Client: What is the target?

Consultant: Nitrogen regulatory protein P-II from Pseudomonadota, a signalling protein of nitrogen metabolism.

Client: Here are the starting sequences.

Target: MTTPATKISIVAERFLLPQIERVLEAERVSGYSIFPGGGKGAHGIHPVDGASLVREFSIVKLEAVILDRPAAERIAEALARESFQRHSGIVWLESVEVVRAEKF

The binder, a 90-residue minibinder: EVDFFENEALLKQLVSLAKSRASEVLKKKLKGPLIGIRQYKDKDGNIMALVVVYPDKDSESYYDLAILRYKFDEKTGKFTLIEDDYYVNN

Computed backbone of the complex, before any changes:
Amino acid sequence: MTTPATKISIVAERFLLPQIERVLEAERVSGYSIFPGGGKGAHGIHPVDGASLVREFSIVKLEAVILDRPAAERIAEALARESFQRHSGIVWLESVEVVRAEKF
Amino acid sequence: EVDFFENEALLKQLVSLAKSRASEVLKKKLKGPLIGIRQYKDKDGNIMALVVVYPDKDSESYYDLAILRYKFDEKTGKFTLIEDDYYVNN
Repeated sequence: MTTPATKISIVAERFLLPQIERVLEAERVSGYSIFPGGGKGAHGIHPVDGASLVREFSIVKLEAVILDRPAAERIAEALARESFQRHSGIVWLESVEVVRAEKF
Repeated sequence: EVDFFENEALLKQLVSLAKSRASEVLKKKLKGPLIGIRQYKDKDGNIMALVVVYPDKDSESYYDLAILRYKFDEKTGKFTLIEDDYYVNN
């Protein structure tokens, strides 16, 4: 037996992660997966004034399955409005069917 | 074309400004911060710096951070803060 749901997928700069998680949690989405993206980790060019510098930002991908399609749409709109106007990020929605719906 | 990473004086200026502003907005002392810098041009051709400051490179959590955007003035050699944002985890 399967249940219709919406999968939300987000690829964004890693430094947006706190903002993205805040939006997800505001809609009570806590069962999301975070996948590290490309990037070489935190390699500094060299110390400058006691700071480690890096030239490249990391990206992440987040995925969640949401039973409430309107909630998924609100999340996508909030991210586009609040997080992705000034920084690199993309969000998309996919219709899916899930087997263990009571866990979502 | 200027490259912040090839000019140590510019890099030191930017790091100093970013550390000071990040400490102020986060209300935290920095403990060997990790700083990411991206140089880019905006739509009007202005040379910009996007700077992300994590207050402690050795922290197990990277959710405390400041995001700072600077405009670089080629005539004066100075960075001006255009906007900032931040996140602190409770």

Where is the site?

Consultant: It covers the target's helical patch around Phe15 and Pro18, the strands and loops from Ile45 to Ser58, and Arg86 and His87. Every structure and binding outcome here is computed, not measured. Each mutant carries swaps in the binder and is compared with the incumbent, the best design so far.

Client: Should leucine in place of Lys19, with methionine in place of Val52, be avoided?

Consultant: Yes, predicted binding drops sharply, and no reliable pose emerges. Leucine cannot make the lysine's hydrogen bond to the backbone of target Asp49, and methionine may crowd target Phe15 and Phe57, where valine fits. Either could be responsible.

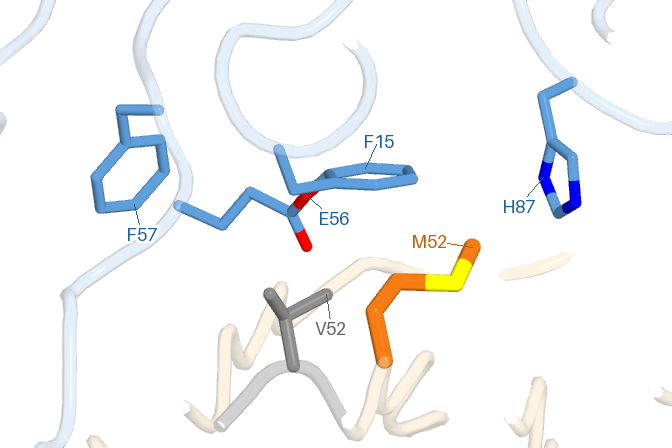
Methionine in place of Val52, near target Phe15 and Phe57, with the old side chain gray, the new one orange and target residues blue. In every panel, a dashed line is a polar contact in that particular model; only those that persist from model to model count as bonds in the text.

Client: Indicate whether tyrosine in place of Leu50, tryptophan in place of Tyr62 and arginine in place of Tyr63 raise, lower or preserve binding.

Consultant: They lower it in the prediction, leaving the pose uncertain. The originals lie against target Phe15, Arg14 and Pro18, respectively. Bulkier rings and a new charge may disturb that fit.

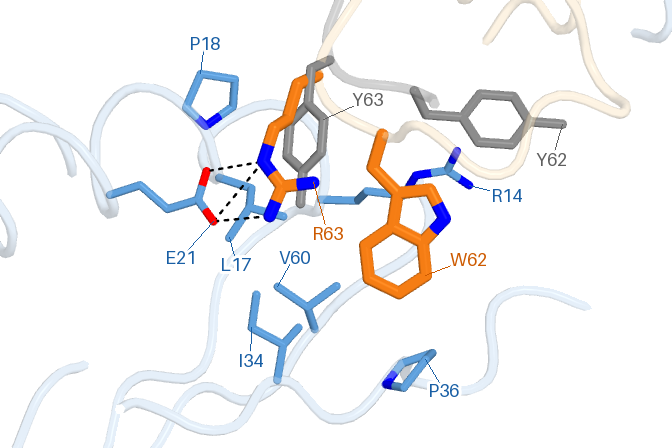
Tryptophan in place of Tyr62 and arginine in place of Tyr63, near target Arg14, Pro18 and Glu21.

Client: Tell me if tyrosine in place of Lys12, with leucine in place of Val15, compromises binding.

Consultant: No, predicted binding is about the same, so the incumbent stays. Tyrosine rests on target Val48, which lysine only grazes. Leucine keeps Val48 but loses target Leu53, as does binder Ile35. Gains and losses may cancel.

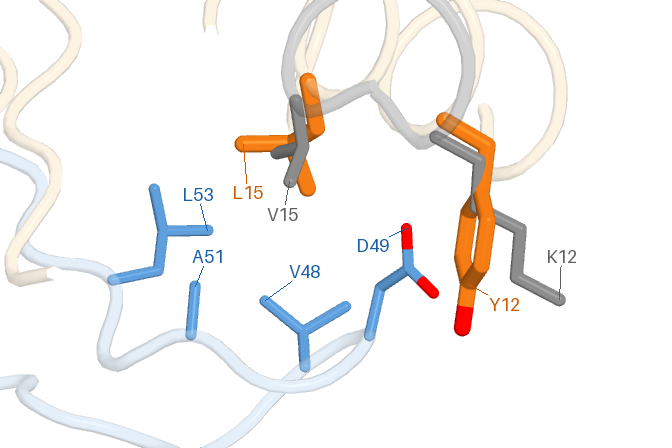
Tyrosine in place of Lys12 and leucine in place of Val15, near target Val48 and Leu53.

Client: Is binding diminished with arginine in place of Lys12 and glutamine in place of Tyr87?

Consultant: Yes, the model has it diminished, with no dependable pose. Arginine keeps the charge, whereas glutamine removes a ring lying on target Pro18. That seems the likelier cost, though neither swap is tested alone.

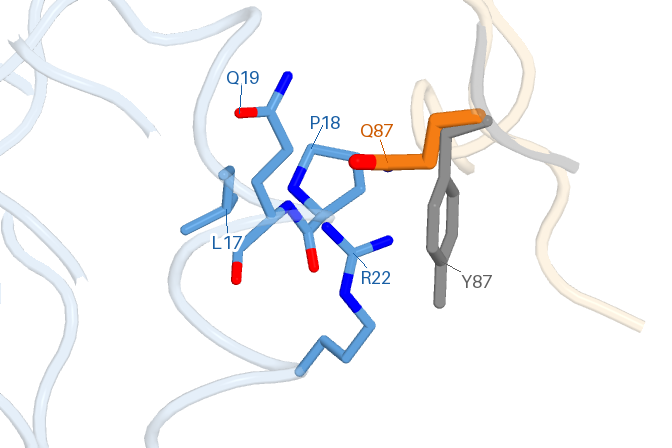
Glutamine in place of Tyr87, laid onto the earlier pose near target Pro18.

Client: For arginine in place of Lys57, alanine in place of Ile67 and tyrosine in place of Asp85, indicate the direction of any change.

Consultant: Downward: predicted binding deteriorates and the pose is unresolved. Binder Lys57 and Asp85 hardly reach the target, but Ile67 presses on target Phe15, and alanine is probably too short to do so.

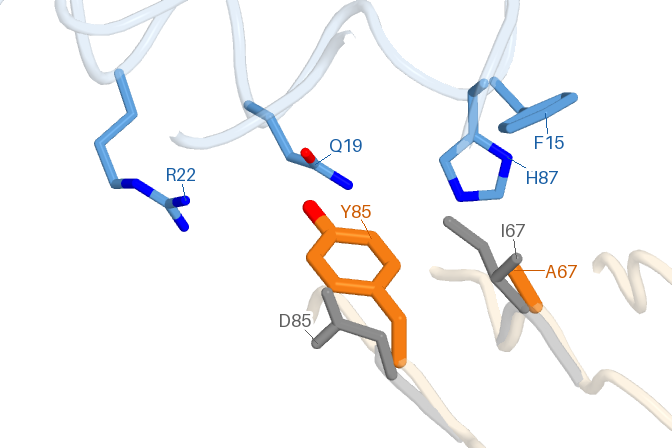
Alanine in place of Ile67 and tyrosine in place of Asp85, laid onto the earlier pose near target Phe15 and Gln19.

Client: Should phenylalanine in place of Tyr63, with arginine in place of Ile67, be avoided?

Consultant: Yes, computed binding falls steeply, without a trustworthy pose. Phenylalanine cannot keep the tyrosine's hydrogen bond to target Glu21, and arginine puts a charge where isoleucine meets target Phe15, plausibly spoiling a nonpolar contact.

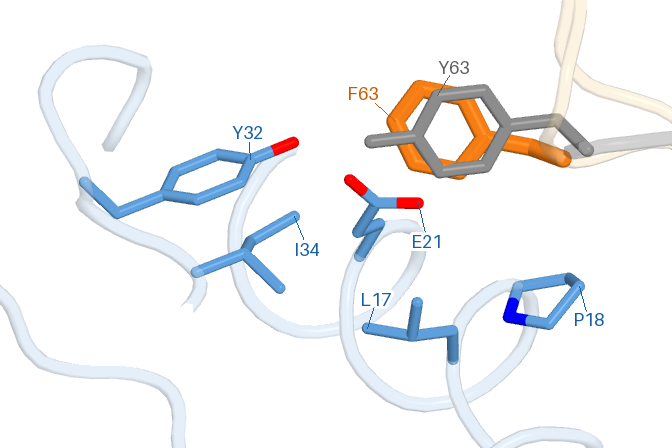
Phenylalanine in place of Tyr63, near target Leu17, Pro18 and Glu21.

Client: Indicate whether leucine in place of Ile35, with isoleucine in place of Glu83, raises, lowers or preserves binding.

Consultant: The pair roughly preserves predicted binding and is not kept. Leucine loses target Ala51 but retains the backbone hydrogen bonds to target Ser52 and Val54. The glutamate's salt bridge to target Arg86 goes, while new bonds from binder Ile37 and Arg38 to the backbone of target Glu56 may compensate.

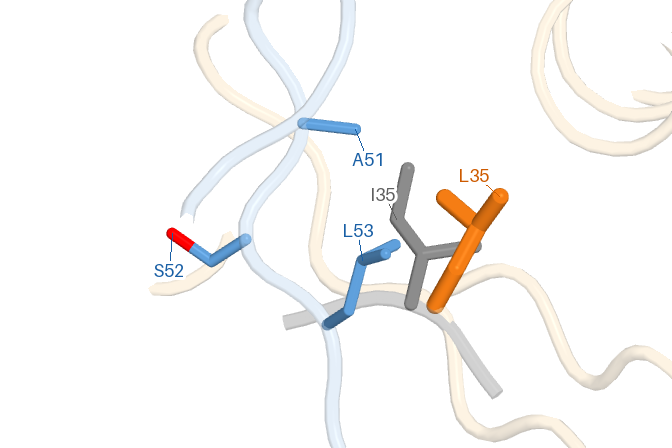
Leucine in place of Ile35, near target Ala51, Ser52 and Leu53.

Client: Tell me if alanine in place of Val15, with lysine in place of Ile35, compromises binding.

Consultant: Yes, severely in the model, which settles on no pose. Both original side chains touch target Leu53. Shrinking one and charging the other probably undoes its greasy surroundings.

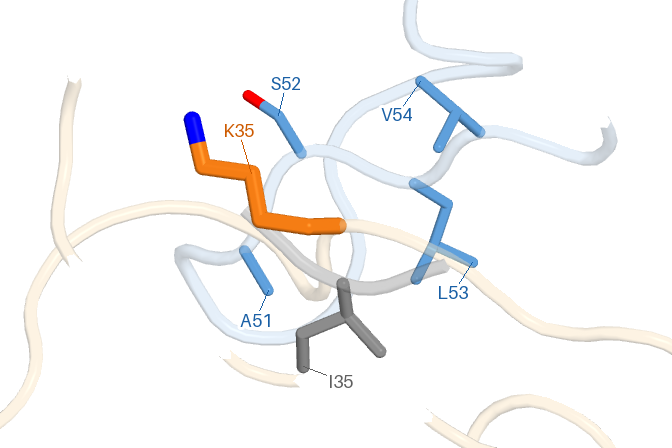
Lysine in place of Ile35, laid onto the earlier pose near target Ala51 and Leu53.

Client: Is binding diminished with tryptophan in place of Phe5 and lysine in place of Gly36?

Consultant: No, predicted binding is greatly enhanced, and this mutant becomes the incumbent. Phenylalanine lies only on target Arg55, while the broader tryptophan also covers Leu53 and Val54. Where glycine offers almost nothing, lysine rests on target Phe57 and hydrogen bonds to Ser58. Binder Glu8 and Lys12 also gain a hydrogen bond to target His46 and a salt bridge to Asp49, respectively. The added coverage probably helps, though the swaps' shares cannot be separated.

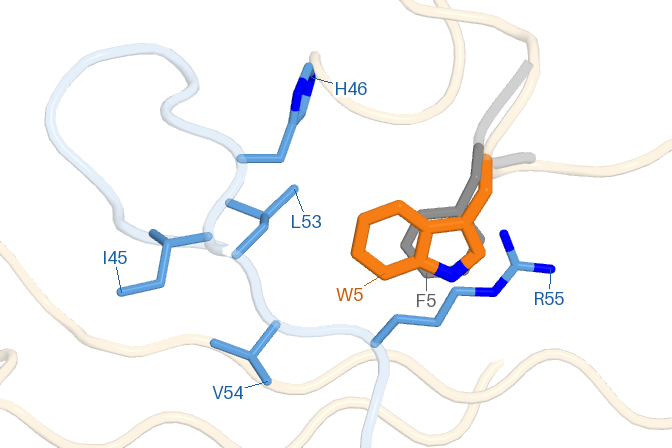
Tryptophan in place of Phe5, near target Leu53, Val54 and Arg55.

Client: For tyrosine in place of Leu34, asparagine in place of Tyr63 and glutamine in place of Leu65, indicate the direction of any change.

Consultant: Upward: modelled binding improves, and all three carry forward. The new tyrosine keeps leucine's contacts with target Ser52 and Val54. Binder Tyr63 only skims the target in the outgoing incumbent, whereas asparagine bonds to the backbone of target Arg14 and touches Pro18. Glutamine still lies on target Phe15 and adds a bond to its backbone. Amides seem well suited to this exposed backbone.

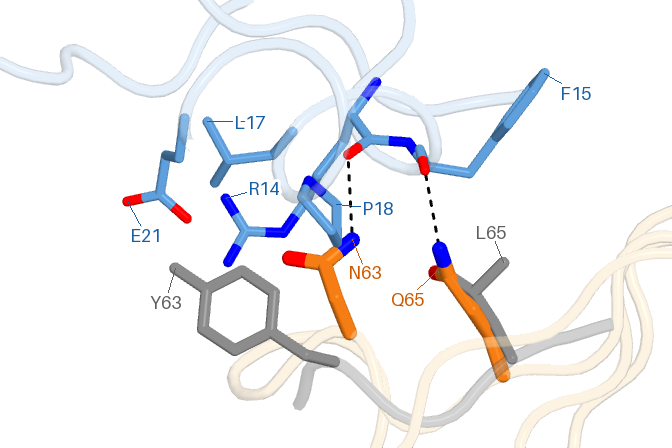
Asparagine in place of Tyr63 and glutamine in place of Leu65, near target Arg14, Phe15 and Pro18.

Client: Should phenylalanine in place of Tyr34, phenylalanine in place of Lys36 and tryptophan in place of Glu60 be avoided?

Consultant: Yes, together they sharply reduce predicted binding and leave no credible pose. The lysine and glutamate both hydrogen bond to target Ser58, an arrangement these rings are unlikely to reproduce.

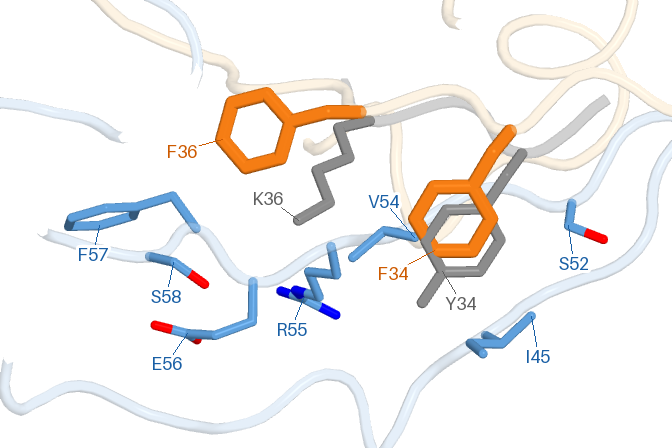
Phenylalanine in place of both Tyr34 and Lys36, near target Val54, Phe57 and Ser58.

Client: Indicate whether glutamate in place of Lys12, alanine in place of Leu50 and glutamine in place of Arg69 raise, lower or preserve binding.

Consultant: They lower predicted binding greatly, with the pose in doubt. Glutamate may repel target Asp49, lysine's partner, and alanine probably leaves a gap beside target Phe15 and Phe57. Removing a positive charge near target Arg86 does not rescue the mutant.

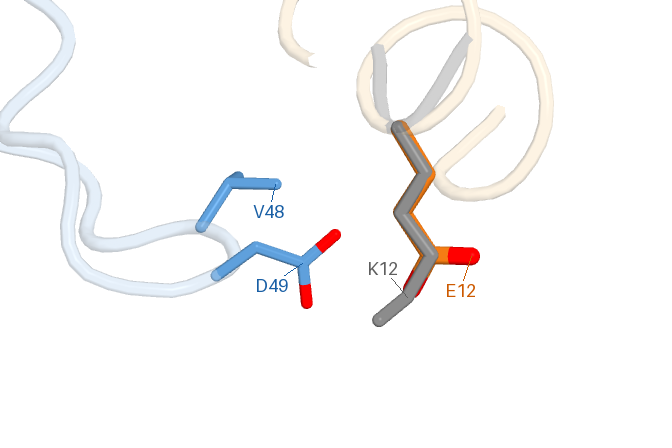
Glutamate in place of Lys12, laid onto the earlier pose near target Val48 and Asp49.

Client: Tell me if glutamine in place of Trp5, with serine in place of Glu8, compromises binding.

Consultant: Yes, predicted binding suffers badly, and no firm pose appears. Glutamine lacks the broad face covering target Leu53 through Arg55, and serine may be too short to reach target His46.

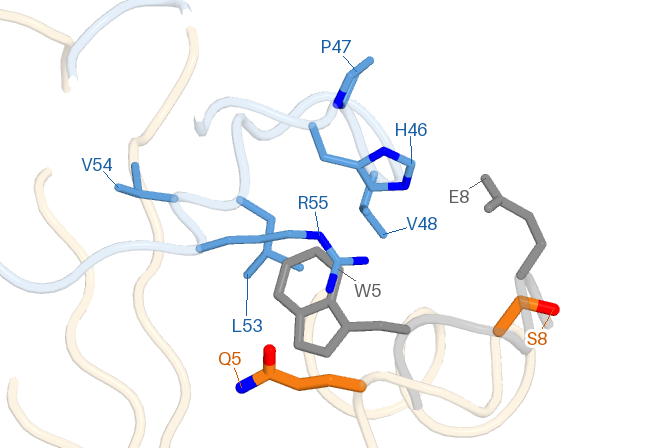
Glutamine in place of Trp5 and serine in place of Glu8, near target His46, Leu53 and Arg55.

Client: Is binding diminished with glutamate in place of Asp3, alanine in place of Glu8 and phenylalanine in place of Ile35?

Consultant: Yes, heavily in the prediction, with no convincing pose. The aspartate scarcely meets the target. However, alanine cannot bond to target His46, and phenylalanine may crowd the strand pairing at target Ser52 and Val54.

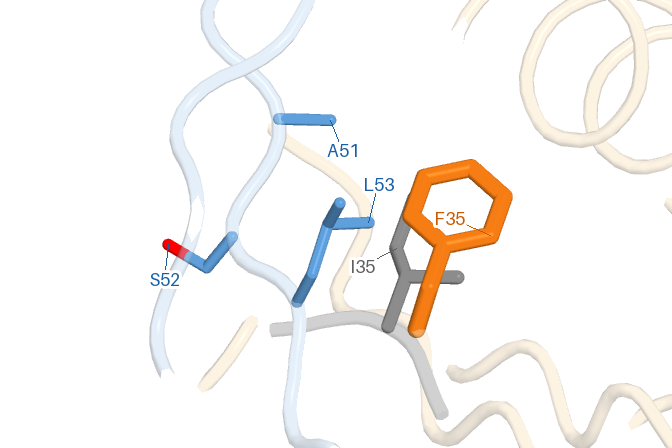
Phenylalanine in place of Ile35, near target Ala51, Ser52 and Leu53.

Client: For glutamate in place of both Ser23 and Ser61, indicate the direction of any change.

Consultant: Upward: predicted binding improves, making this the incumbent. The contacts do not explain it: position 23 still has no steady partner, position 61 keeps its backbone bond to target Arg14, and binder Lys19 loses its bond to target Asp49. Attraction to Arg14's positive charge is one possibility.

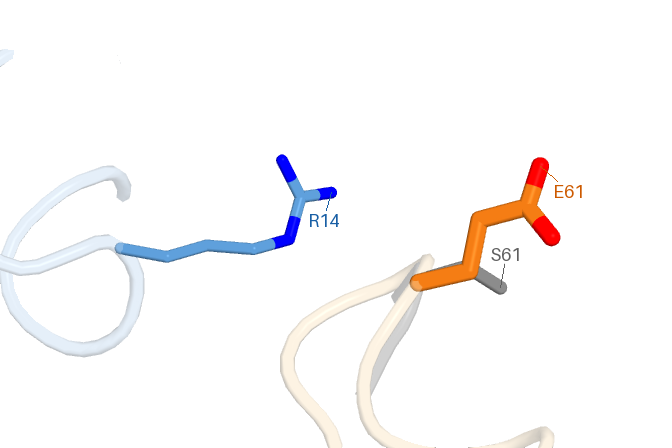
Glutamate in place of Ser61, near target Arg14.

Client: Should aspartate in place of Asn63, histidine in place of Gln65 and glutamate in place of Tyr87 be avoided?

Consultant: Yes, modelled binding drops sharply, despite a new salt bridge from the glutamate to target Arg22. Aspartate loses target Arg14 and Pro18, perhaps because it cannot donate a hydrogen bond as asparagine does. Histidine keeps the bond to target Phe15's backbone but not the packing, and both binder bonds to target Ser58 disappear.

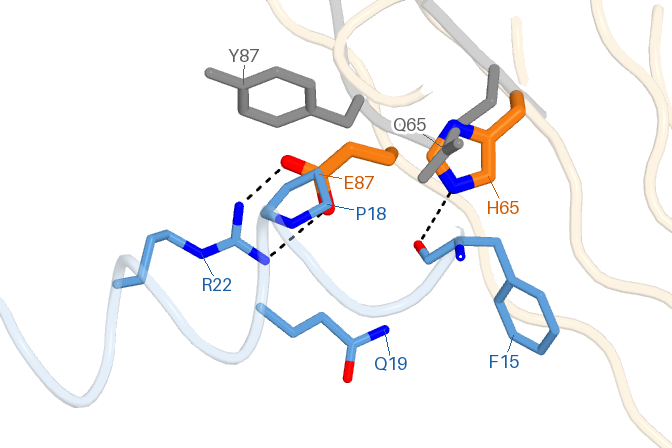
Histidine in place of Gln65 and glutamate in place of Tyr87, near target Phe15, Pro18 and Arg22.

Client: Indicate whether phenylalanine in place of Glu8, tyrosine in place of Lys31 and glutamine in place of Asn63 raise, lower or preserve binding.

Consultant: They lower computed binding substantially. Phenylalanine trades the bond to target His46 for contact with Val48, and position 31 stays marginal. Glutamine finds no steady partner, while binder Glu60 and Glu61 lose their backbone bonds to target Arg14. Amide length may therefore matter.

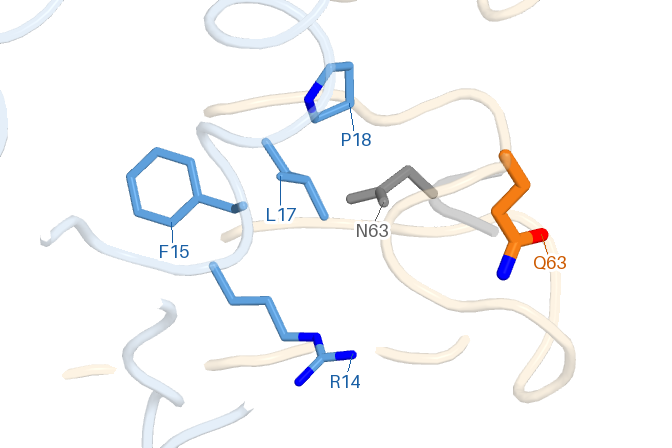
Glutamine in place of Asn63, near target Arg14 and Pro18.

Client: Tell me if phenylalanine in place of Leu11, alanine in place of Val15 and histidine in place of Tyr87 compromise binding.

Consultant: Yes, predicted binding weakens. The new rings keep their partners, target Leu53 and Pro18. Alanine keeps Leu53 but no longer reaches target Val48, and binder Glu8 loses target His46, suggesting a looser fit.

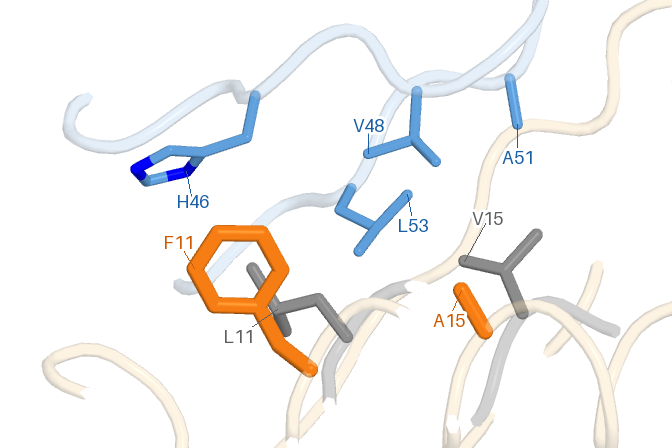
Phenylalanine in place of Leu11 and alanine in place of Val15, near target Val48 and Leu53.

Client: Is binding diminished with asparagine in place of Leu50 and aspartate in place of Asn63?

Consultant: Yes, predicted binding is greatly diminished, and the pose cannot be trusted. Asparagine brings a polar group to target Phe15 and Phe57, while aspartate probably forfeits the bond to target Arg14's backbone.

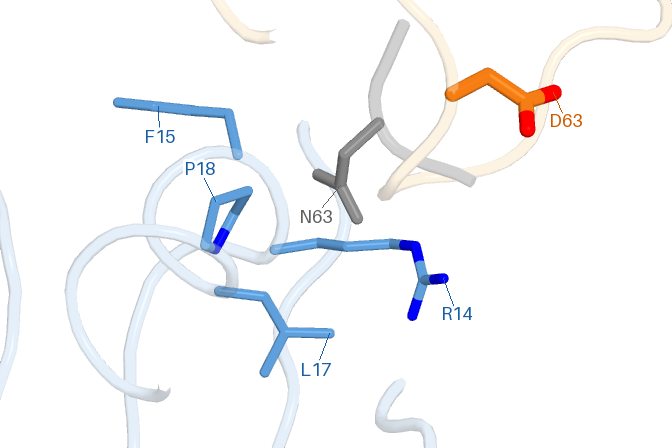
Aspartate in place of Asn63, laid onto the earlier pose near target Arg14 and Pro18.

Client: Which design is best overall?

Consultant: The incumbent carrying Trp5, Glu23, Tyr34, Lys36, Glu61, Asn63 and Gln65. Its interface is confidently modelled, and its predicted binding is far better than the starting design's.

Its sequence is: EVDFWENEALLKQLVSLAKSRAEEVLKKKLKGPYIKIRQYKDKDGNIMALVVVYPDKDSEEYNDQAILRYKFDEKTGKFTLIEDDYYVNN

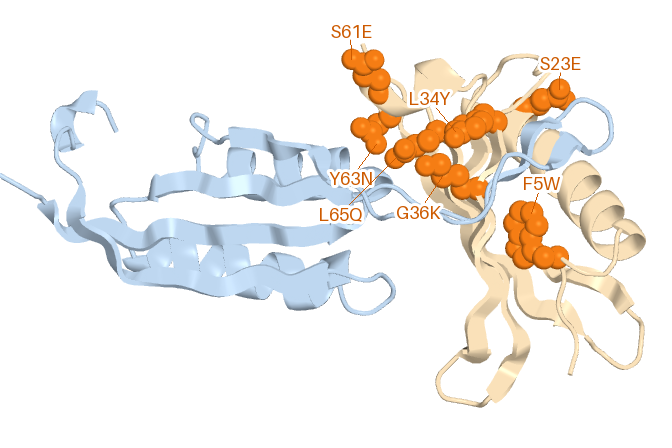
The final complex, with the target pale blue, the binder pale orange and side chains that differ from the start as orange spheres.

Client: What does this target want from a binder?

Consultant: The predictions favor backbone pairing of binder residues 33, 35 and 37 with target Ser52 and Val54, flanked by nonpolar packing. That means binder Trp5, Leu11, Val15 and Ile37 around target Leu53, isoleucine or leucine at 35, and Leu50, Val52 and Ile67 against target Phe15.

They also favor well-placed polar groups: binder Asn63 and Gln65 at the backbone of target Arg14 and Phe15, binder Lys36 and Glu60 at target Ser58, and binder Glu8 at target His46. Binder Tyr87 covers target Pro18.

They argue against shrinking or charging the nonpolar contacts, putting a ring at binder position 35 or 50, or replacing Glu8 or Asn63. Since every mutant combines swaps, these preferences for single positions remain inferences.